A lone lysine stands out in this site on class I hydrophobin 3 from Pholiota nameko. It projects from a helix otherwise faced with leucine and alanine, beside a strand and loops that carry more hydrophobic side chains and a few small polar ones.

Target sequence: TGSPSNQCNTGSLQCCNSTGSATDPAIAKLFALLGINVEDVTALVGVTCSPITVVGASGSSCSEQPVCCTNDSFNGIVALGCAPINLNL

Starting antibody Fv: VH: QVQLQESGGDLVKPGGSLRLSCAASGFTSDWNSQNWVRQAPGKGLEWLSSIIEIINRINYADSVKGRFTISRDNAKNSLYLQMNSLRAEDTAVYYCARIVIRLDEVTGLKYWGQGTLVTVSS VL: QSALTQPPSASGSPGQSVTISCTGTSSDFGKDYYVSWYQQHPGKAPKLMIYEDSKRASGVPDRFSGSKSGNTASLTVSGLQAEDEADYFCSSYGPNLKSVFGGGTKLTVL

Structure prediction before any mutation:
């Protein structure tokens, strides 16, 4: 029953509409065209992400894919270095 | 309705300066690359410069690097090209144009303005 | 980057097919580089026809098709019509979305 913040001490909590691999052909093509270098190709890429806010005692702040990401500097359009987290405890 | 409209083209003497503007309307996303492209009379197209807003990156063609400066003003939905040290070979129609960027596709230059004529002559 | 090479002209009769070639170097057409094609009528702005080598832009008839193999891209116009008479430019775009254009091909409909 750990809190979401305990699952993301070294990154930022994000709620993403989808996630994928940097090796996914669509993601790889986008990153190559934008000149984005990914050091760890096995880490998840978050797509269309927003910061997770904990509101309400009975509700989840993320109904899509909650993740912890090390690089969220693209205004929520993509986030790099993501790993899944558990919000339901 | 997406529209791009250039302005500021004029007759200017060699060594002079000129600032072009490109007003945009109907765009709702930061997922664009904003570009300047020129076409000398009777000649082909030449890409000059771009801003990729999502990653805050600016690029220039070697032919204009150091003389031209691209910039934007998001409050006015405008793109600018400051042209200094103008030469006769800079005479051209100047277009602003945009590449649309999505996860599953990156278009070529999809949206174009109608162009503005710059003439550099003594 | 260097300019892409196109034939300066091409022609065909109504109803026929014509193919316009566009040749670059391996640095223009390598991995992570994509081709786009533009149509330009006199006095008008260019219009995007093809992007990502072979995808048609919205509103472009299916008689326009694009392909890329090695260092050569091709635009094929089938069922040639009088309105297809225009200048056609290829472009390569790659990392950081830097672009380079071909010199253009004037397509004449006989």
């Amino acid at each position: 029953t750990g809190s979401p913040s305990n699952q993301c001490n070294t990154g930022s909590l994000q709620c993403c509409n989808s996630t994928g691999s940097a090796t996914d052909p669509a993601i790889a093509k986008l990153f190559a065209l934008l000149g984005i270098n990914v050091e760890d190709v096995t880490a998840l890429v978050g797509v269309t992400c927003s910061p997770i806010t904990v509101v309400g005692a009975s509700g989840s702040s993320c109904s899509e894919q909650p993740v912890c990401c090390t690089n969220d500097s693209f205004n929520g359009i993509v986030a790099l270095g993501c790993a899944p987290i558990n919000l339901n405890l | 309705q997406v529209q791009l409209q250039e302005s500021g083209g004029d007759l200017v003497k060699p060594g002079g300066s000129l600032r072009l503007s490109c007003a945009a309307s109907g765009f709702t996303s930061d997922w664009n690359s904003q570009n300047w492209v020129r076409q000398a009379p009777g000649k082909g197209l030449e890409w000059l410069s771009s801003i990729i807003e999502i990653i805050n990156r600016i690029n220039y063609a070697d032919s204009v690097k150091g003389r031209f400066t691209i910039s934007r003003d998001n409050a006015k939905n405008s793109l600018y090209l400051q042209m200094n040290s103008l030469r006769a070979e800079d005479t051209a129609v100047y277009y602003c144009a945009r590449i649309v960027i999505r996860l599953d596709e990156v278009t070529g230059l999809k949206y174009w303005g109608q162009g503005t004529l710059v003439t550099v002559s003594s | 980057q260097s300019a892409l090479t196109q034939p300066p002209s091409a022609s065909g009769s109504p109803g026929q097919s014509v193919t316009i070639s566009c040749t670059g170097t391996s640095s223009d057409f390598g991995k992570d580089y994509y081709v786009s094609w533009y149509q330009q009528h006199p006095g008008k702005a260019p219009k995007l026809m093809i992007y990502e080598d072979s995808k048609r832009a919205s509103g472009v008839p299916d008689r326009f098709s694009g392909s890329k193999s090695g260092n050569t891209a091709s635009l094929t116009v089938s069922g040639l019509q009088a309105e297809d008479e225009a200048d056609y430019f290829c472009s390569s775009y790659g990392p950081n979305l830097k672009s380079v254009f071909g010199g253009g091909t004037k397509l004449t409909v006989l």

HC and LC mark the antibody's heavy and light chains, each numbered sequentially. All structures and changes in binding described here come from computation, not experiment.

At the start, the LC meets the target helix at K29, A32 and L33, while the HC covers target L34, I36, V47, F74 and I77. Each round modifies the template, the best design so far, which is replaced only when a variant ranks higher.

## Round 1: HC I54L + LC G94P

HC I54, in CDR-H2, grazes target F74, and LC G94, in CDR-L3, grazes target L33. The variant is predicted to bind much more weakly, and no reliable pose emerges. Proline restricts a backbone that glycine leaves flexible and may distort the loop, but the leucine could also contribute.

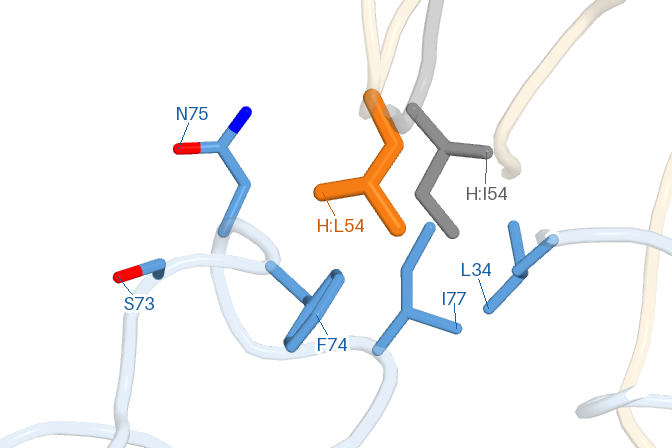
HC I54L near target L34, F74, N75 and I77, with the old side chain gray, the new one orange and target residues blue. Dashes in these pictures mark polar contacts in a single prediction; only those that persist from model to model count as bonds in the text.

## Round 2: HC I54T + LC G94P

The same light contacts with target F74 and L33 are at stake, now with threonine at HC 54. This pair also ranks far lower and yields no dependable pose. Suspicion falls on the shared proline, although HC 54 might simply require isoleucine.

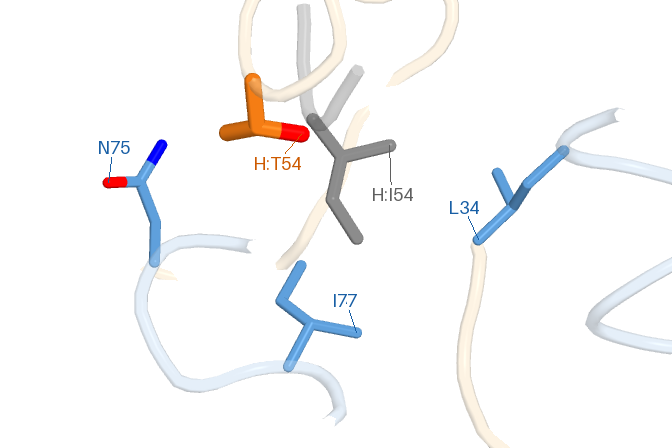
HC I54T near target L34, N75 and I77.

## Round 3: LC D32Y + LC L97I

LC D32, in CDR-L1, rests on target A32. LC L97 packs against target L33 and forms a backbone hydrogen bond with it. Predicted binding is essentially unchanged. The tyrosine spreads over target A28, K29 and A32, the isoleucine keeps the leucine's contacts, and HC I54 gains a backbone hydrogen bond to target N75. More contact need not mean a better design.

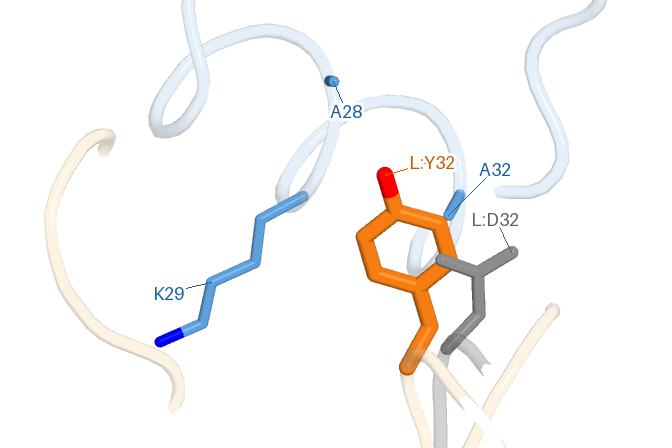
LC D32Y beside target A28, K29 and A32.

## Round 4: HC D104E + LC N96D

HC D104, in CDR-H3, has no lasting target contact, while LC N96 bonds backbone to backbone with target L33. Together the substitutions are predicted to impair binding severely. Without a trustworthy pose, neither the longer acid nor the added charge can be singled out.

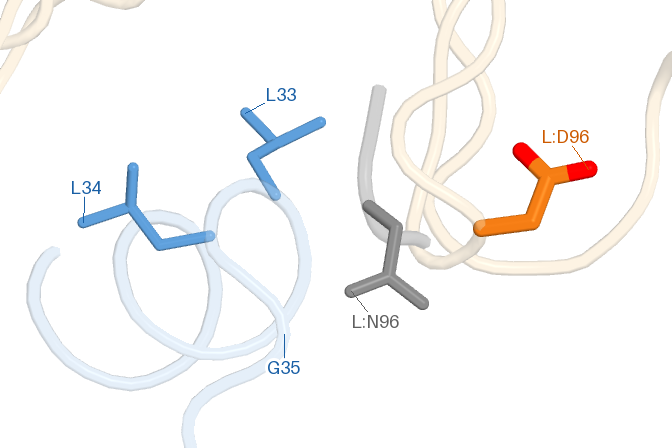
LC N96D near target L33, L34 and G35.

## Round 5: LC Y34F + LC N96E

LC Y34 lies against target K29 and L33, and LC N96 supplies its backbone bond to L33. The variant ranks level with the template. Both new residues preserve those contacts, though HC R57 loses its hydrogen bond to the target L34 backbone. The tyrosine hydroxyl appears dispensable, unless opposing effects cancel.

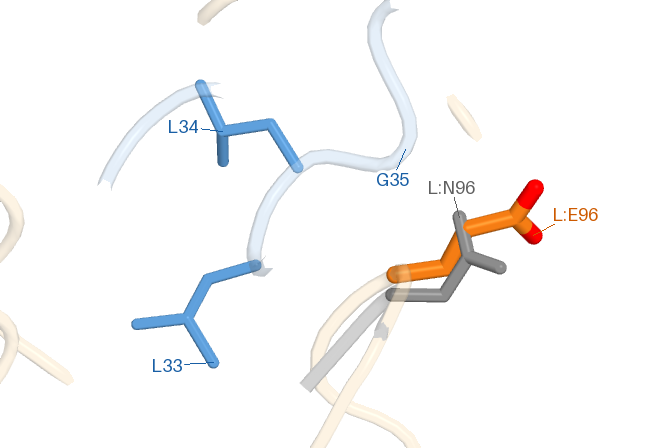
LC N96E near target L33, L34 and G35.

## Round 6: HC D104V + LC D32T

Two aspartates are replaced: HC D104, without a steady partner, and LC D32, on target A32. Little change in binding is predicted. The valine just brushes target K29 and the threonine still meets A32, suggesting that neither charge is essential.

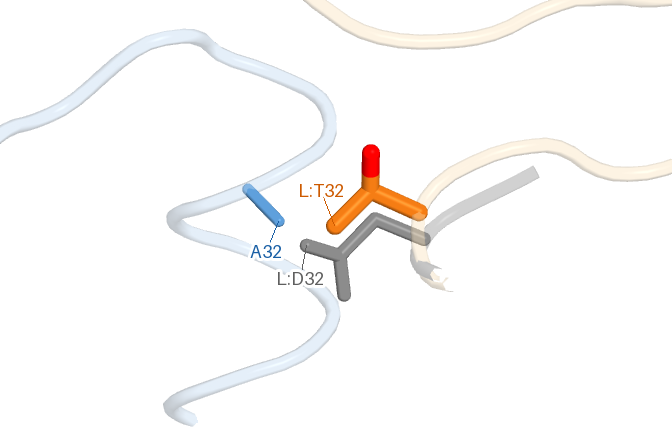
LC D32T beside target A32.

## Round 7: HC Q34E + HC L103T

HC Q34, in CDR-H1, makes no persistent target contact, whereas HC L103, in CDR-H3, leans on target I27 and V47. The pair is predicted to strengthen binding and becomes the template.

The threonine touches target V47 and I77, and HC W31 gains a hydrogen bond to the target N75 backbone. A smaller side chain may let the HC settle closer to this loop. The glutamate remains out of contact, but an indirect contribution cannot be excluded.

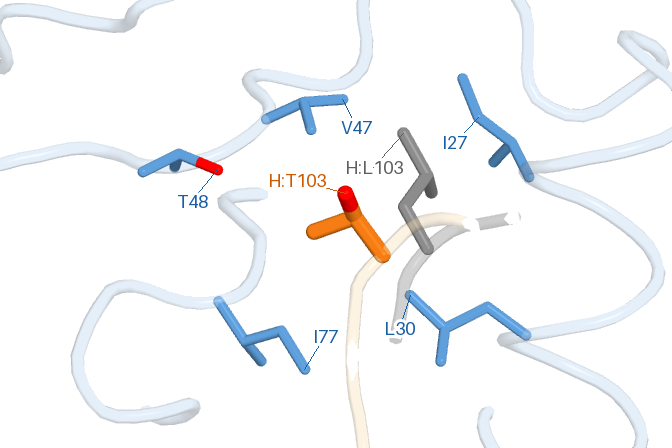
HC L103T among target I27, L30, V47, T48 and I77.

## Round 8: LC K98I

LC K98, in CDR-L3, has no regular partner on the target. Its replacement leaves the ranking about where it was. Isoleucine finds no partner either, so its hydrophobic surface probably has nothing to offer here.

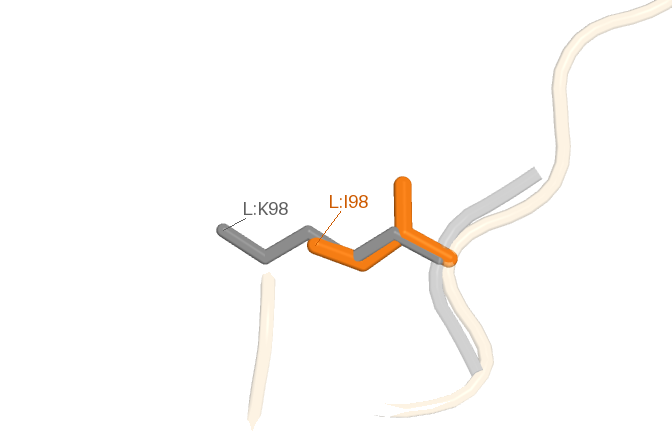
LC K98I, with no target residue close enough to draw.

## Round 9: LC N96E

This substitution returns alone, at the residue whose backbone bonds to target L33. The variant is predicted to bind more tightly and is carried forward.

The backbone bond persists. HC I54 gains packing on target L34 and HC I55 on I36, while HC R57 gives up hydrogen bonds to the backbone of target L34 and G35. The benefit may therefore be an indirect adjustment of CDR-H2. Round 5 could have hidden it through LC Y34F or the earlier template.

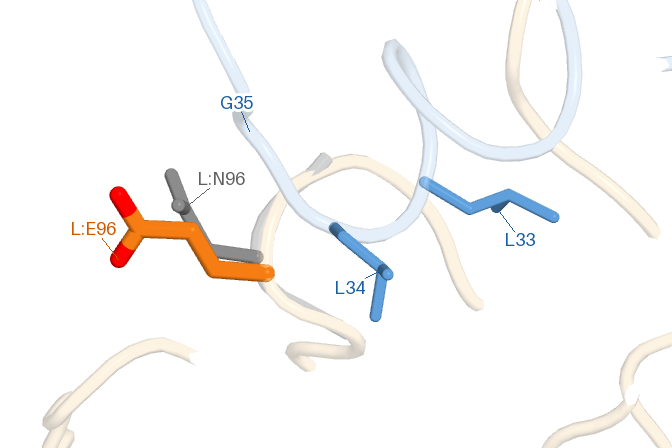
LC N96E beside target L33, L34 and G35.

## Round 10: LC E52D

LC E52, in CDR-L2, forms a salt bridge with target K29. Shortening it by one methylene is predicted to weaken binding sharply. The bridge survives and LC Y93 gains contact with target L33, but HC I54 leaves target L34. The shorter acid may reach the lysine only by shifting the interface, although the contacts hardly explain so large a penalty.

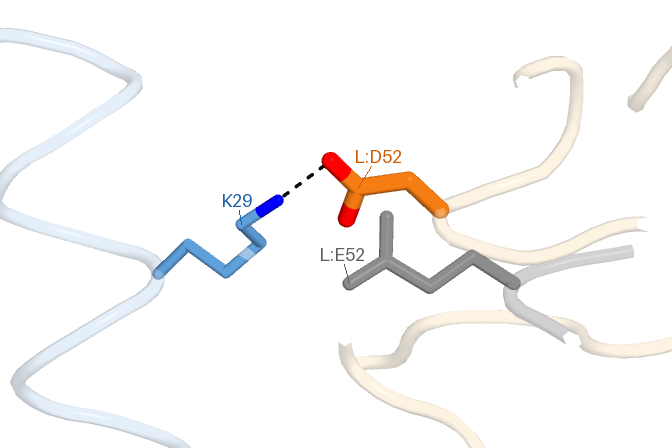
LC E52D beside target K29.

## Round 11: HC S33A + HC E53S

HC S33, in CDR-H1, lacks a steady contact, and HC E53, in CDR-H2, only skims target N75. This variant ranks higher and takes over as the template.

The serine hydrogen bonds to target N75, while the alanine stays out of contact. HC W31 adds packing on target T48, HC I54 trades target L34 and N75 for F74, and HC D104 gains a backbone hydrogen bond to target K29. A short hydroxyl side chain plausibly suits the asparagine better than a long acid, though the alanine may share the credit.

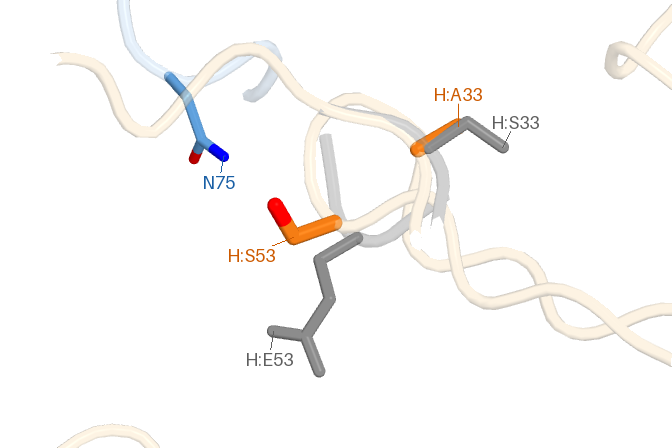
HC E53S and HC S33A, shown with target N75.

## Round 12: HC S53E + HC T103L

HC S53, bonded to target N75, and HC T103, against target V47, revert to their starting residues. The reversal is predicted to impair binding. Leucine still meets V47, but glutamate loses the N75 bond, and the recent contacts of HC W31 with target T48 and HC D104 with target K29 disappear. Since HC A33 and E34 remain, at least one of the two small hydroxyl residues seems to matter.

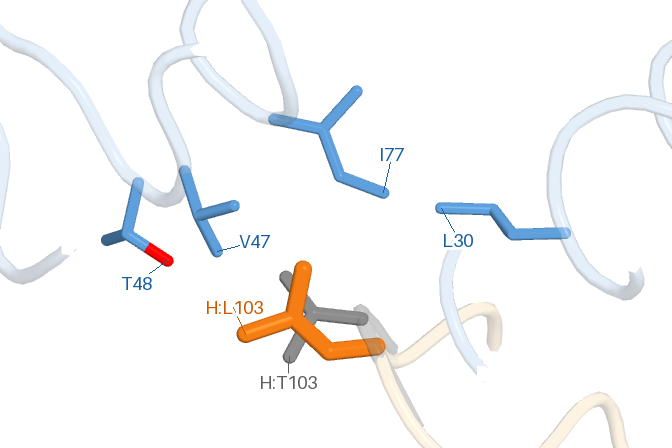
HC T103L among target L30, V47, T48 and I77.

## Round 13: LC E52Q + LC L97M

LC E52 pairs with target K29, and LC L97 packs on target L33. Much weaker binding is predicted. Glutamine makes no steady contact, whereas methionine keeps the packing and forms a backbone bond to L33. HC W31 shifts from target T48, N75 and G76 toward L34 and F74. The lost salt bridge is the likelier cause, though it is not isolated.

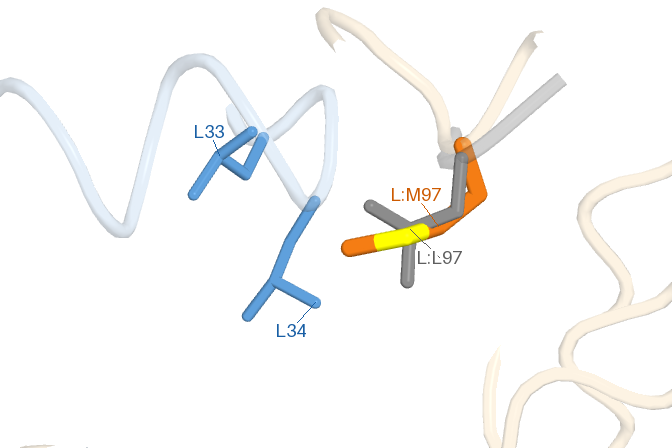
LC L97M beside target L33 and L34.

## Round 14: HC S53R + LC G94M

HC S53 holds its hydrogen bond to target N75, and LC G94 sits at the edge of target L33. The variant ranks far below the template. Methionine packs on target A32 and L33, but arginine finds no stable partner and HC W31 loses target T48. Either position may lack room for a long side chain.

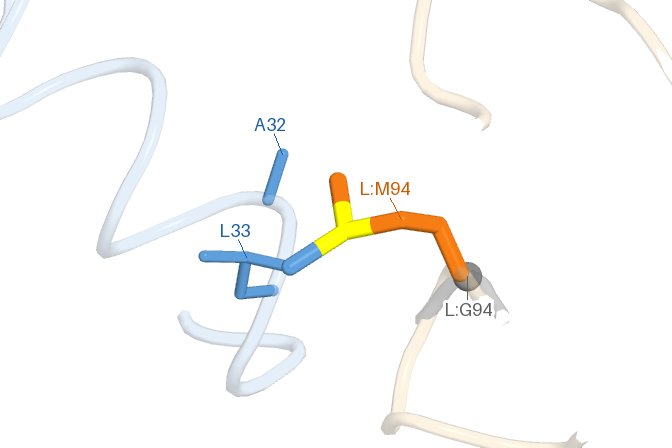
LC G94M beside target A32 and L33.

## Round 15: LC D32F + LC E96L

LC D32 touches target A32, and LC E96 bonds through its backbone to target L33. The pair is predicted to leave binding much the same. Phenylalanine covers target A28, K29 and A32, leucine retains the backbone bond, and HC D104 loses its bond to target K29. Both positions seem permissive, though a gain at one could mask a loss at the other.

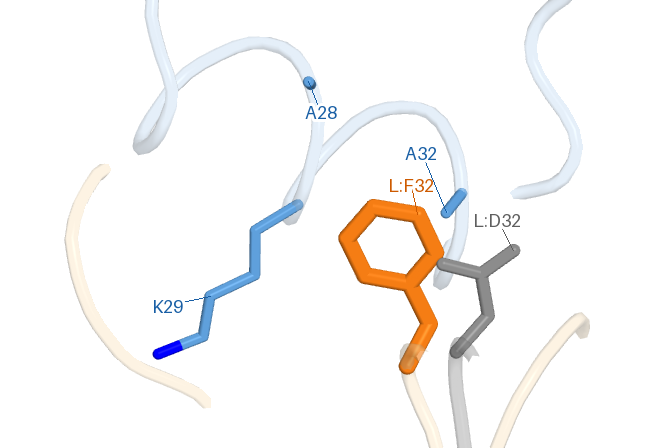
LC D32F beside target A28, K29 and A32.

## Round 16: HC T103R + LC P95I

HC T103 rests on target V47, while LC P95 lightly touches target A32 and L33. The design is predicted to bind far more weakly, and its pose is uncertain. Arginine may be too large and charged for the hydrophobic patch around V47, or CDR-L3 may need the proline to hold its shape.

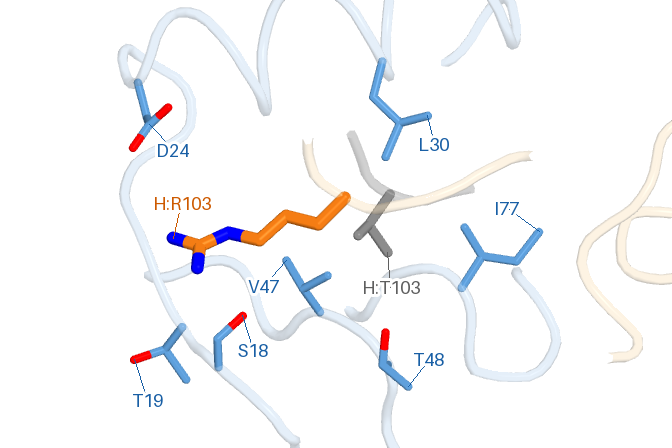
HC T103R near target D24, L30, V47, T48 and I77.

## Round 17: LC Y34G

LC Y34, in CDR-L1, lays its ring against target K29 and L33. Removing the side chain is predicted to weaken binding greatly, and no credible pose remains. As phenylalanine was tolerated in round 5, the ring is probably what counts, covering both the leucine and the lysine's hydrocarbon stem.

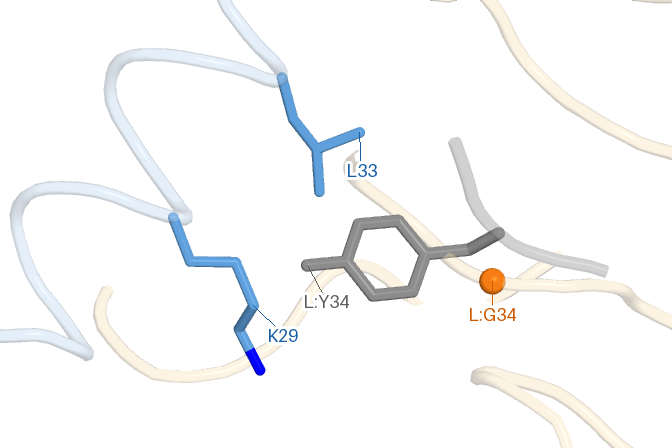
LC Y34G laid onto the template's pose, with target K29 and L33.

## What the target favors

The best design is the round 11 variant, HC S33A + HC Q34E + HC E53S + HC L103T + LC N96E. It ranks far above the start and has a confidently predicted interface.

Final sequence: VH: QVQLQESGGDLVKPGGSLRLSCAASGFTSDWNAENWVRQAPGKGLEWLSSIISIINRINYADSVKGRFTISRDNAKNSLYLQMNSLRAEDTAVYYCARIVIRTDEVTGLKYWGQGTLVTVSS VL: QSALTQPPSASGSPGQSVTISCTGTSSDFGKDYYVSWYQQHPGKAPKLMIYEDSKRASGVPDRFSGSKSGNTASLTVSGLQAEDEADYFCSSYGPELKSVFGGGTKLTVL

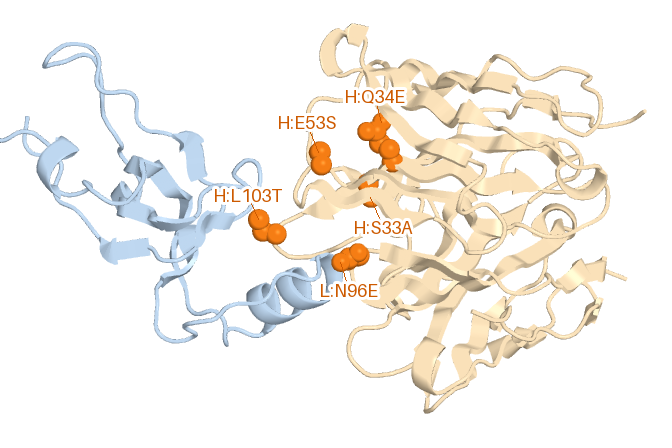
The final complex, with the target pale blue, the binder pale orange and side chains that differ from the start as orange spheres.

On the target helix, the predictions favor glutamate at LC 52 to pair with K29 and an aromatic ring at LC 34 to cover K29 and L33. HC V106 and LC L97 also pack on L33. LC 96 bonds to it through the backbone, with glutamate preferred to asparagine.

Across the target's strand and loops, the favored design places hydrophobic HC W31, I54 and I55 over L34, I36, T48, F74 and I77. Small hydroxyl residues fit alongside them: serine at HC 53 for target N75, and threonine at HC 103 for target V47.

The predictions argue most directly against shortening LC E52 or removing the LC Y34 ring. On evidence from paired substitutions only, they also discourage neutralizing LC E52, replacing LC G94 or P95, and placing arginine at HC 53 or 103. Extra bulk at LC 32 and a hydrophobic residue at LC 98 bring no evident predicted benefit.